Mutating a minibinder against a Nitrosomonas SRPBCC family protein

The surface covered by the binder was a largely hydrophobic patch on an SRPBCC family protein from Nitrosomonas sp. Helical segments and nearby loops supplied leucines, isoleucines and aromatic rings, with arginines alongside. The 94-residue minibinder faced them mainly with its first and second helices.

Target sequence: MAAFTFTTEWQFDSPLELVCDAIIQCQSWPQWWPGAERVEKLVAGDADGIGSVHHFTWKGKIPYRFSFTLRVTRYIPGIMLEGVAEGDVTGTGRWNFMRANNITIVHYTWTVSTNRLWMNLLALIAKPIFKWNHDQVMRQGEQGLTHWLRIQYR

Starting binder: KKKKKLHTITLRLKNNTITIKIVVDEDDEEAIELVKRMKEVAKMFEKADENGDVDEEDLLPFLYILGAVAIDNGLFELAKEIFDVIEKIEKANQ

The two are predicted to dock like this:
């Protein structure tokens, strides 16, 4: 089974709290994140949202939709959000947030293995392409969130 | 004396046979190795199709990724052949 680790850094002029709130409110991602086609809540978590489960449908630059559920396993307000994924992929996603020099910095780490056989067949020759696709989706997210926050908080 | 060799990558599926032909210089070891690996992956996809382990909707993404791998490795003629095949499949499905 092929395994991939992707890291991304986003930077925003917007305050940390606004950026964190936008990322935590994942049901709204389709409104600003082109690759996030659909997000559905399946299970409500505890008062802090831990244990919540959402189903995500994604489309990147590669013309293929993939989907997975993500269960929130850790949440420290303003610092980090982490979850485990199951579906077309298995793995973990972790957001880290910080504020420095009037810039909100977001680090995202996505560590996954694909459960799709044809992707596993291609893994030995196609890892750079999967990285490229992931990086495009994440770049679209940074641009989309930048624009969305400007519209919401002019 | 630079000789060229024709390579054929074939996907014999339940409902379709897809053929990608590419001419490669015989001394281009990297291109030959990539084509060889693509042939191996194509055979594995054929087997998965025979066993019902891939769906009809997996074919186009599989081919797009092969084309992208060809581009990433500088094999632009191979990429063109793959994307020409993709275009034919997309038009046939309209």

All structures and outcomes here were computed, and none was checked by experiment. Each variant was compared with the parent, meaning the best design up to that point. Mutations always refer to the binder.

1. Pro61Ala, in helix 2, outperformed the starting design by a wide margin in silico. Proline had touched target Tyr64 and Trp118, whereas alanine kept only Tyr64. Binder Met44 now reached target Leu117 and Trp118, although binder Asp58 lost its hydrogen bond to Trp118. Alanine restores a backbone NH and favors helices, which may have let the binder settle better. This became the parent.

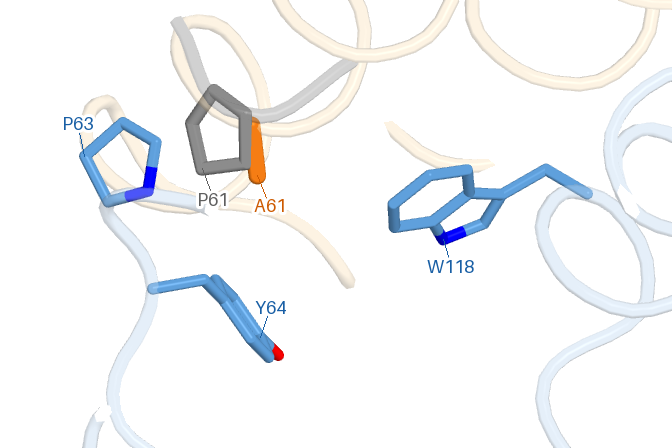
Pro61Ala beside target Pro63, Tyr64 and Trp118, with the old side chain gray, the new one orange and the target blue. Throughout, dashed lines are the polar contacts of just the one model drawn; the discussion ignores those that don't recur across predictions.

2. Glu40Trp + Phe45Val, both in helix 1, underperformed badly. Glutamate had grazed target Leu121, and tryptophan found no lasting partner. Valine still met target Trp118, but binder Met44, Asp53 and Val54 each lost target contacts. Removing the phenylalanine ring may have loosened this region, though neither mutation was tested alone.

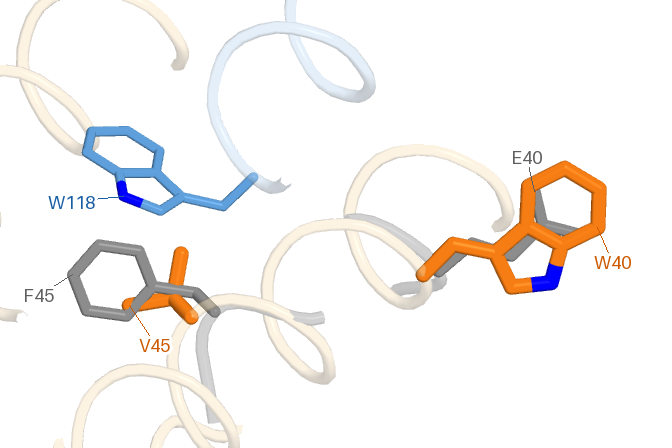
Glu40Trp + Phe45Val with target Trp118.

3. Phe62Tyr + Leu66Met, in helix 2, also underperformed by a large margin. Tyrosine retained the contacts with target Trp118 and Leu122, methionine only brushed Leu122, and binder Met44 lost Trp118. An added hydroxyl may be costly in such nonpolar surroundings.

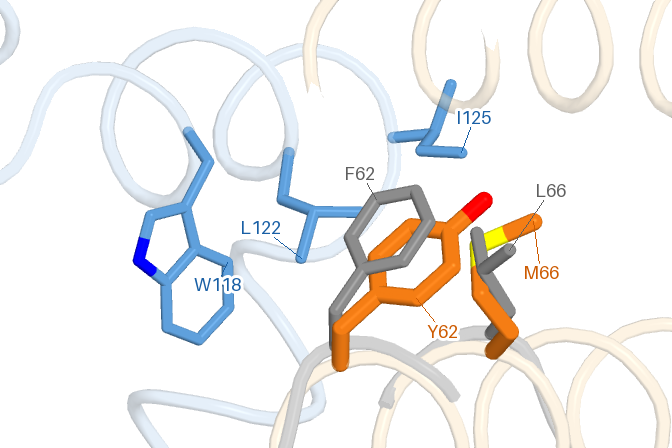
Phe62Tyr + Leu66Met near target Trp118, Leu122 and Ile125.

4. Met44Tyr + Ile65Leu + Val69Trp, spanning both helices, underperformed severely and could not be placed reliably on the target. The original residues had covered much of the patch, including target Leu121, Phe130 and Ala126. Crowding by the new aromatic rings was a plausible but unproven cause.

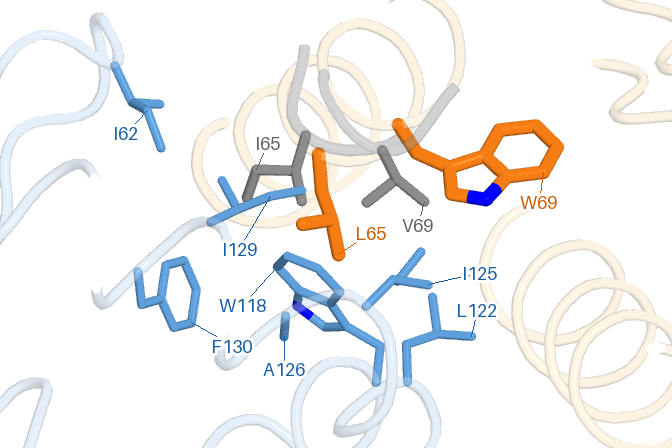
Ile65Leu and Val69Trp with target Ile62, Leu122, Ile125, Ala126 and Phe130.

5. With Val54Met, in the loop between the helices, the design strongly underperformed. Both side chains touched target Trp118, but binder Met44 lost its own contact with that ring. The longer chain may have intruded on neighboring packing.

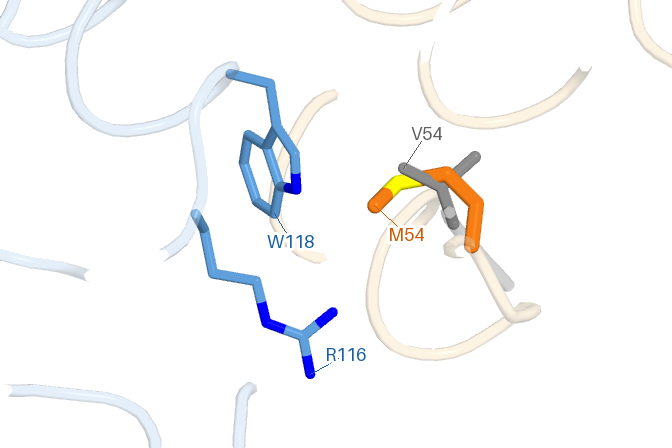
Val54Met beside target Arg116 and Trp118.

6. Phe45Ile + Glu57Ile, one in each helix, underperformed heavily, leaving the binding mode uncertain. Phenylalanine had rested against target Trp118, while glutamate lay along target Tyr64 and hydrogen-bonded to the backbone of target Arg65. An isoleucine side chain cannot make that bond, but either replacement could have been responsible.

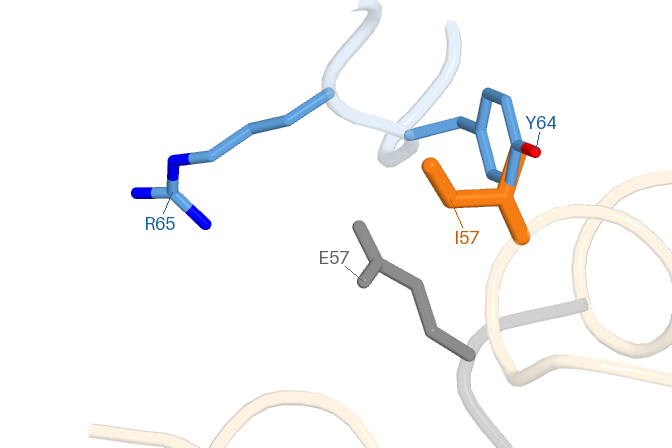
Glu57Ile, overlaid on the parent's pose, with target Tyr64 and Arg65.

7. Met38Trp, in helix 1, was enough to make the design underperform drastically, with no dependable pose. Methionine had only skimmed target Ile125, so lost contact explained little. Perhaps the bulky ring disturbed the binder's own packing.

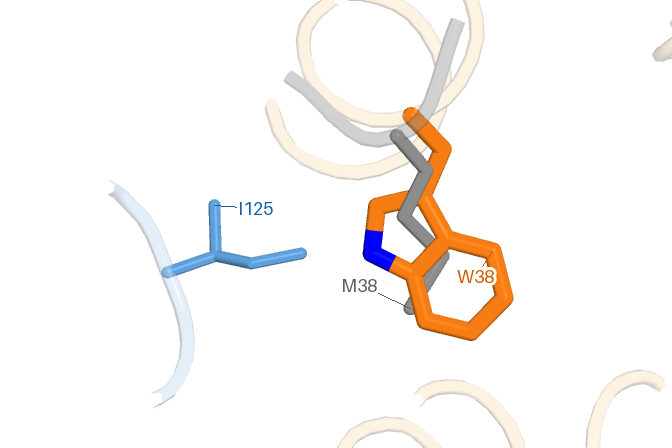
Met38Trp near target Ile125.

8. Ala61Ile, in helix 2, underperformed the parent. Isoleucine still touched target Tyr64, but hydrogen bonds disappeared between binder Asp53 and target Arg116, and between binder Asp58 and target Tyr64. Together with the proline result, this suggested a preference for a small, helix-friendly residue.

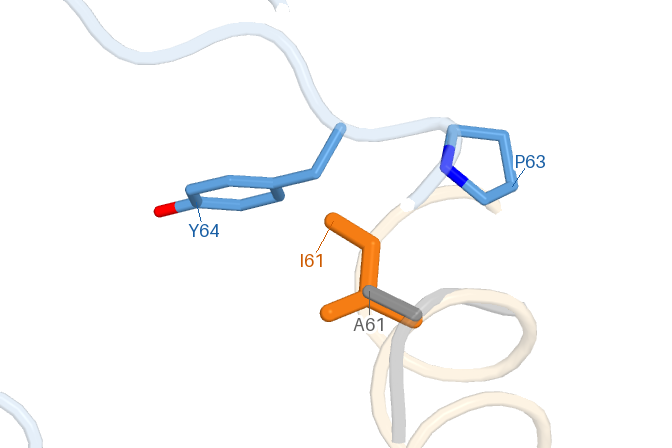
Ala61Ile beside target Pro63 and Tyr64.

9. Val41Pro + Met44Glu, in helix 1, outperformed the parent and replaced it. Proline kept valine's contacts with target Leu121 and Leu122, and glutamate kept methionine's with target Leu117, Trp118 and Leu121. Binder Arg37 gained a hydrogen bond to the backbone of target Leu124. Proline may have adjusted the helix to allow this, although the pair was not separated.

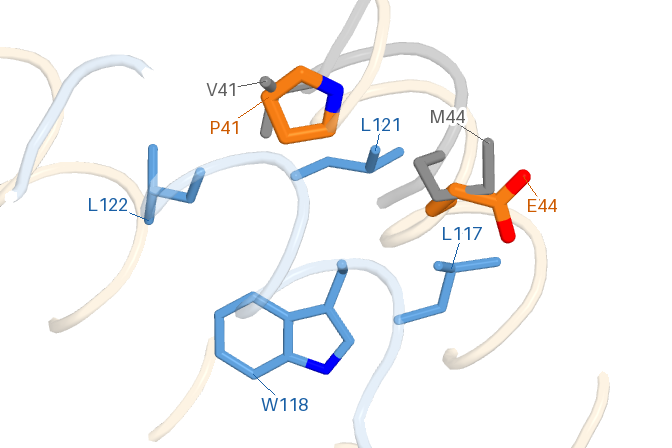
Val41Pro + Met44Glu against target Leu117, Trp118, Leu121 and Leu122.

10. Glu44Tyr + Asp58Leu + Ile65Met, across both helices, underperformed greatly and gave no trustworthy complex. Leucine could not reproduce aspartate's salt bridge to target Arg116 or its hydrogen bond to target Tyr64. The other mutations altered residues lying against target Leu121 and Phe130, so the cause remained ambiguous.

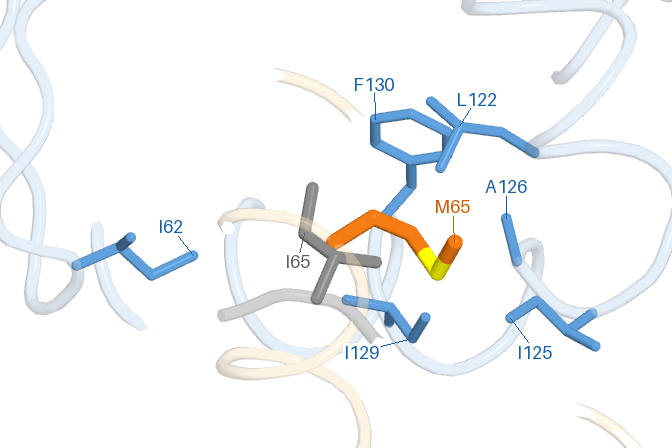
Ile65Met among target Ile62, Leu122, Ile129 and Phe130.

11. Glu40Arg, in helix 1, underperformed in silico. Like tryptophan earlier, arginine made no persistent target contact, where glutamate had lightly touched target Leu121. So small a difference hardly explained the result, though reversing the charge might have mattered.

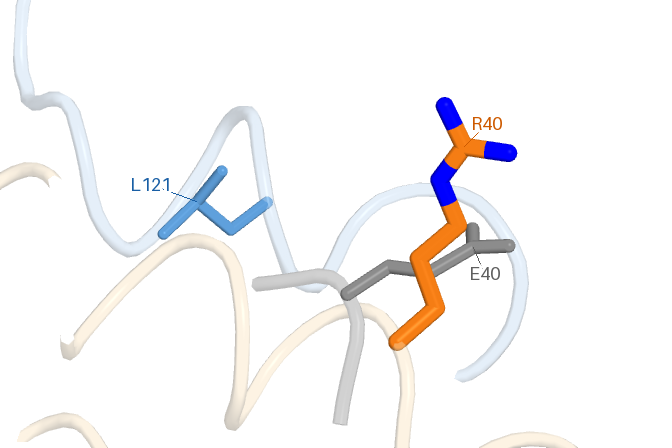
Glu40Arg near target Leu121.

12. Glu44Ile + Tyr64Phe, in helices 1 and 2, performed about as well as the parent and was not kept. Isoleucine touched the same target residues as glutamate. Phenylalanine added target Lys61 and Trp132 to the existing Ile62 and Pro63 contacts, and binder Glu57 formed a salt bridge with target Arg65. Binder Val54 lost target Trp118, and the broader interface brought no net predicted benefit.

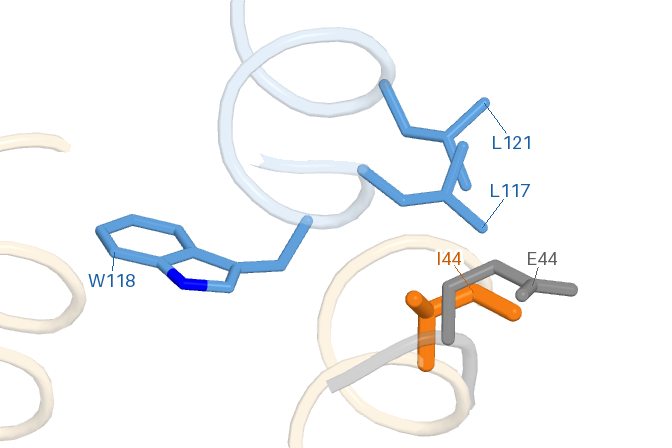
Glu44Ile against target Leu117, Trp118 and Leu121.

13. Asp72Tyr, further along helix 2, roughly matched the parent, which stayed in place. The ring kept the contact with target Ile129 and added Pro128. This peripheral site seemed to tolerate bulk without rewarding it.

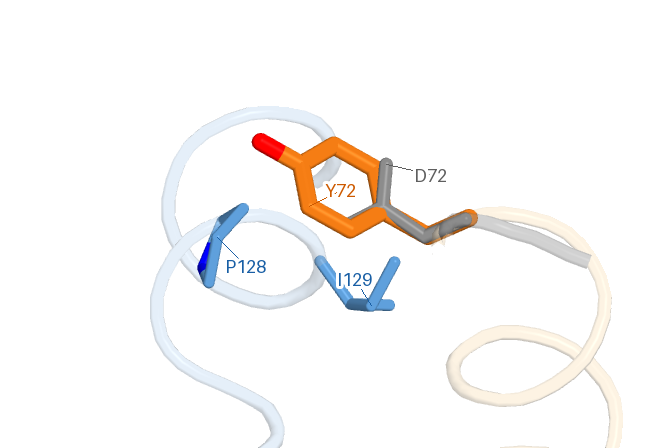
Asp72Tyr beside target Pro128 and Ile129.

14. Pro41Leu + Asp72Ile, one per helix, underperformed by a long way. The new side chains additionally reached target Ile125 and Pro128, respectively. However, binder Arg37 lost its backbone partner, target Leu124, and binder Glu44 lost target Leu117 and Trp118. Since position 72 had tolerated tyrosine, leucine displacing helix 1 seemed the likelier explanation.

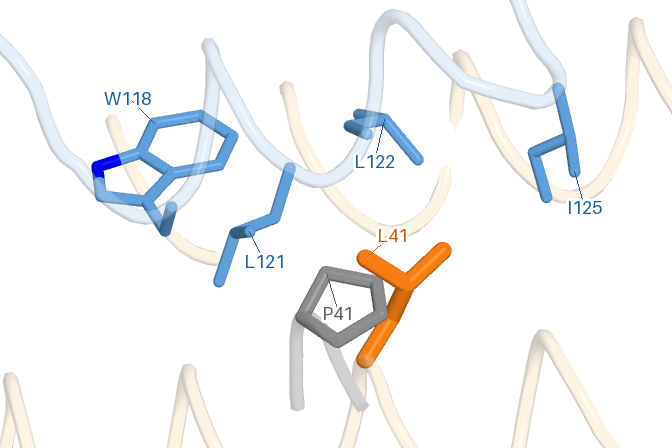
Pro41Leu against target Trp118, Leu121, Leu122 and Ile125.

15. Asp53Ser + Phe62Tyr, in the connecting loop and helix 2, markedly underperformed. The backbone hydrogen bond from position 53 to target Arg116 gave way to a glancing contact, while tyrosine stayed against target Trp118 and Leu122. Both variants carrying Tyr62 had now fared poorly, casting suspicion on its hydroxyl without isolating it.

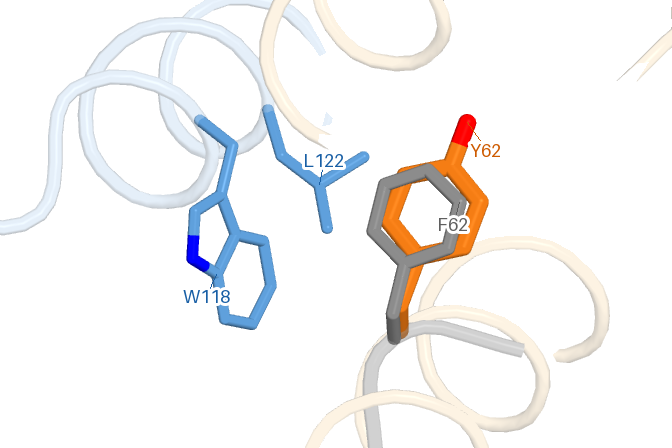
Phe62Tyr against target Trp118 and Leu122.

16. Ala48Met + Ala68Asn + Val69Thr, spread over both helices, came out about level with the parent and was set aside. Methionine engaged target Trp118 more fully, asparagine retained target Ile129, and threonine kept target Ile125 but lost Ala126. Binder Val54 and Leu66 also shed contacts, so gains and losses may have canceled.

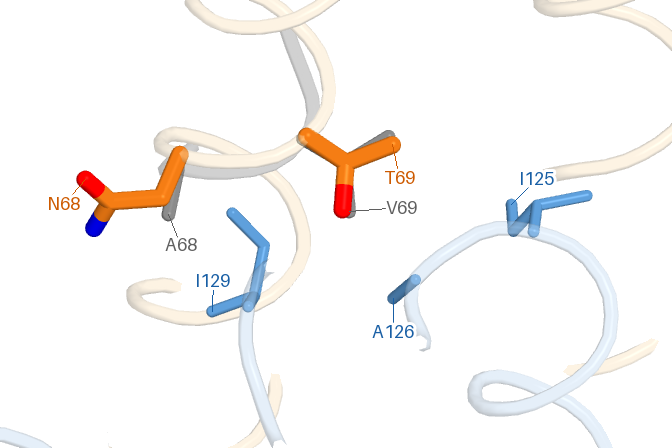
Ala68Asn and Val69Thr near target Ile125, Ala126 and Ile129.

17. Pro41Gln + Asp58Pro + Phe62Gln, in both helices, underperformed sharply, and no credible pose emerged. The glutamines put polar groups where nonpolar residues had met target Leu121, Leu122 and Trp118. Proline removed the carboxylate that had paired with target Arg116. Any of these could have been damaging.

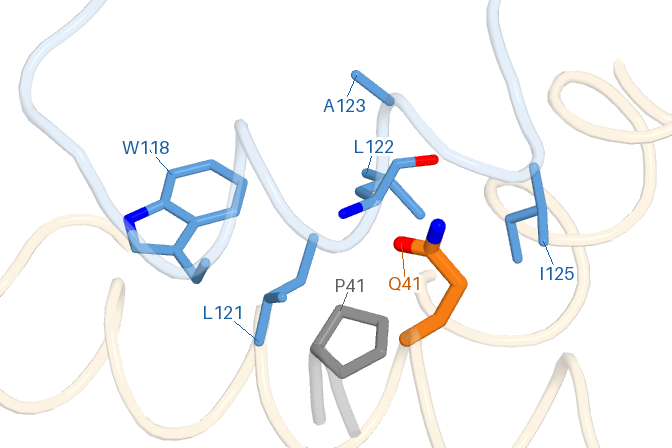
Pro41Gln, overlaid on the parent's pose, with target Trp118, Leu121, Leu122 and Ile125.

18. Asn15Lys + Asn16Gly + Ile65Thr outperformed the parent and was kept. Positions 15 and 16, in a loop and strand 2, had no steady target contact before or after. In helix 2, threonine retained target Leu122 and Phe130, gave up Ile62, and gained Trp118 and Ile129. Binder Ala61 also reached target Trp118, while binder Glu44 and Phe45 left it. The smaller residue may have seated helix 2 more closely, but the distant mutations could have helped by stabilizing a turn.

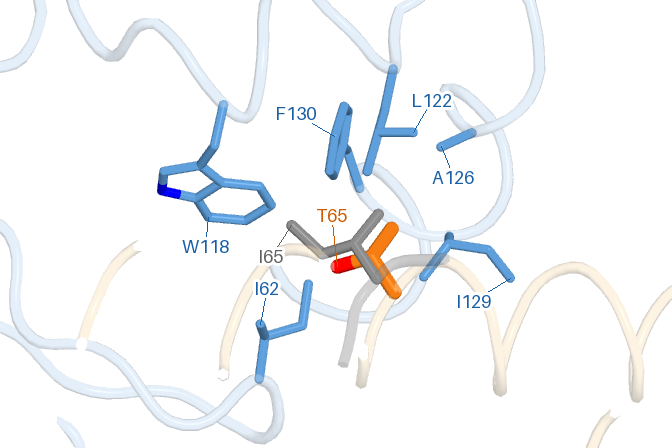
Ile65Thr among target Ile62, Trp118, Leu122, Ile129 and Phe130.

That last variant was the best overall, carrying Asn15Lys + Asn16Gly + Val41Pro + Met44Glu + Pro61Ala + Ile65Thr. It far outperformed the start in silico, with a confidently predicted interface.

Final binder: KKKKKLHTITLRLKKGTITIKIVVDEDDEEAIELVKRMKEPAKEFEKADENGDVDEEDLLAFLYTLGAVAIDNGLFELAKEIFDVIEKIEKANQ

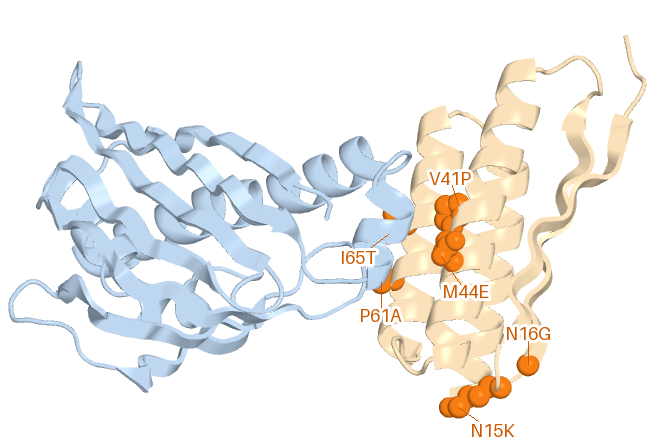
The final complex, with the target pale blue, the binder pale orange and side chains that differ from the start as orange spheres.

The predictions favored compact side chains against the target's bulky hydrophobic ones. Binder Ala61 met target Tyr64 and Trp118, binder Thr65 met Trp118, Leu122, Ile129 and Phe130, and binder Pro41 met Leu121 and Leu122. Of these choices, only alanine was tested alone. The best design also kept aromatic Phe62 against target Trp118 and Leu122, and Phe45 against target Leu121.

Around that center, the favored designs retained polar anchors: binder Asp58 paired with target Arg116, while binder Glu57 and Arg37 hydrogen-bonded to the target backbone at Arg65 and Leu124. Binder position 44 accepted methionine, glutamate or isoleucine, and positions 48, 64, 68, 69 and 72 tolerated some change without net gain.

The predictions argued against extra bulk at binder positions 38, 54 and 61, and against arginine at 40. With less certainty, because other mutations came along, they disfavored leucine at 41, tyrosine at 44 or 62, and replacing Phe45, Glu57 or Asp58.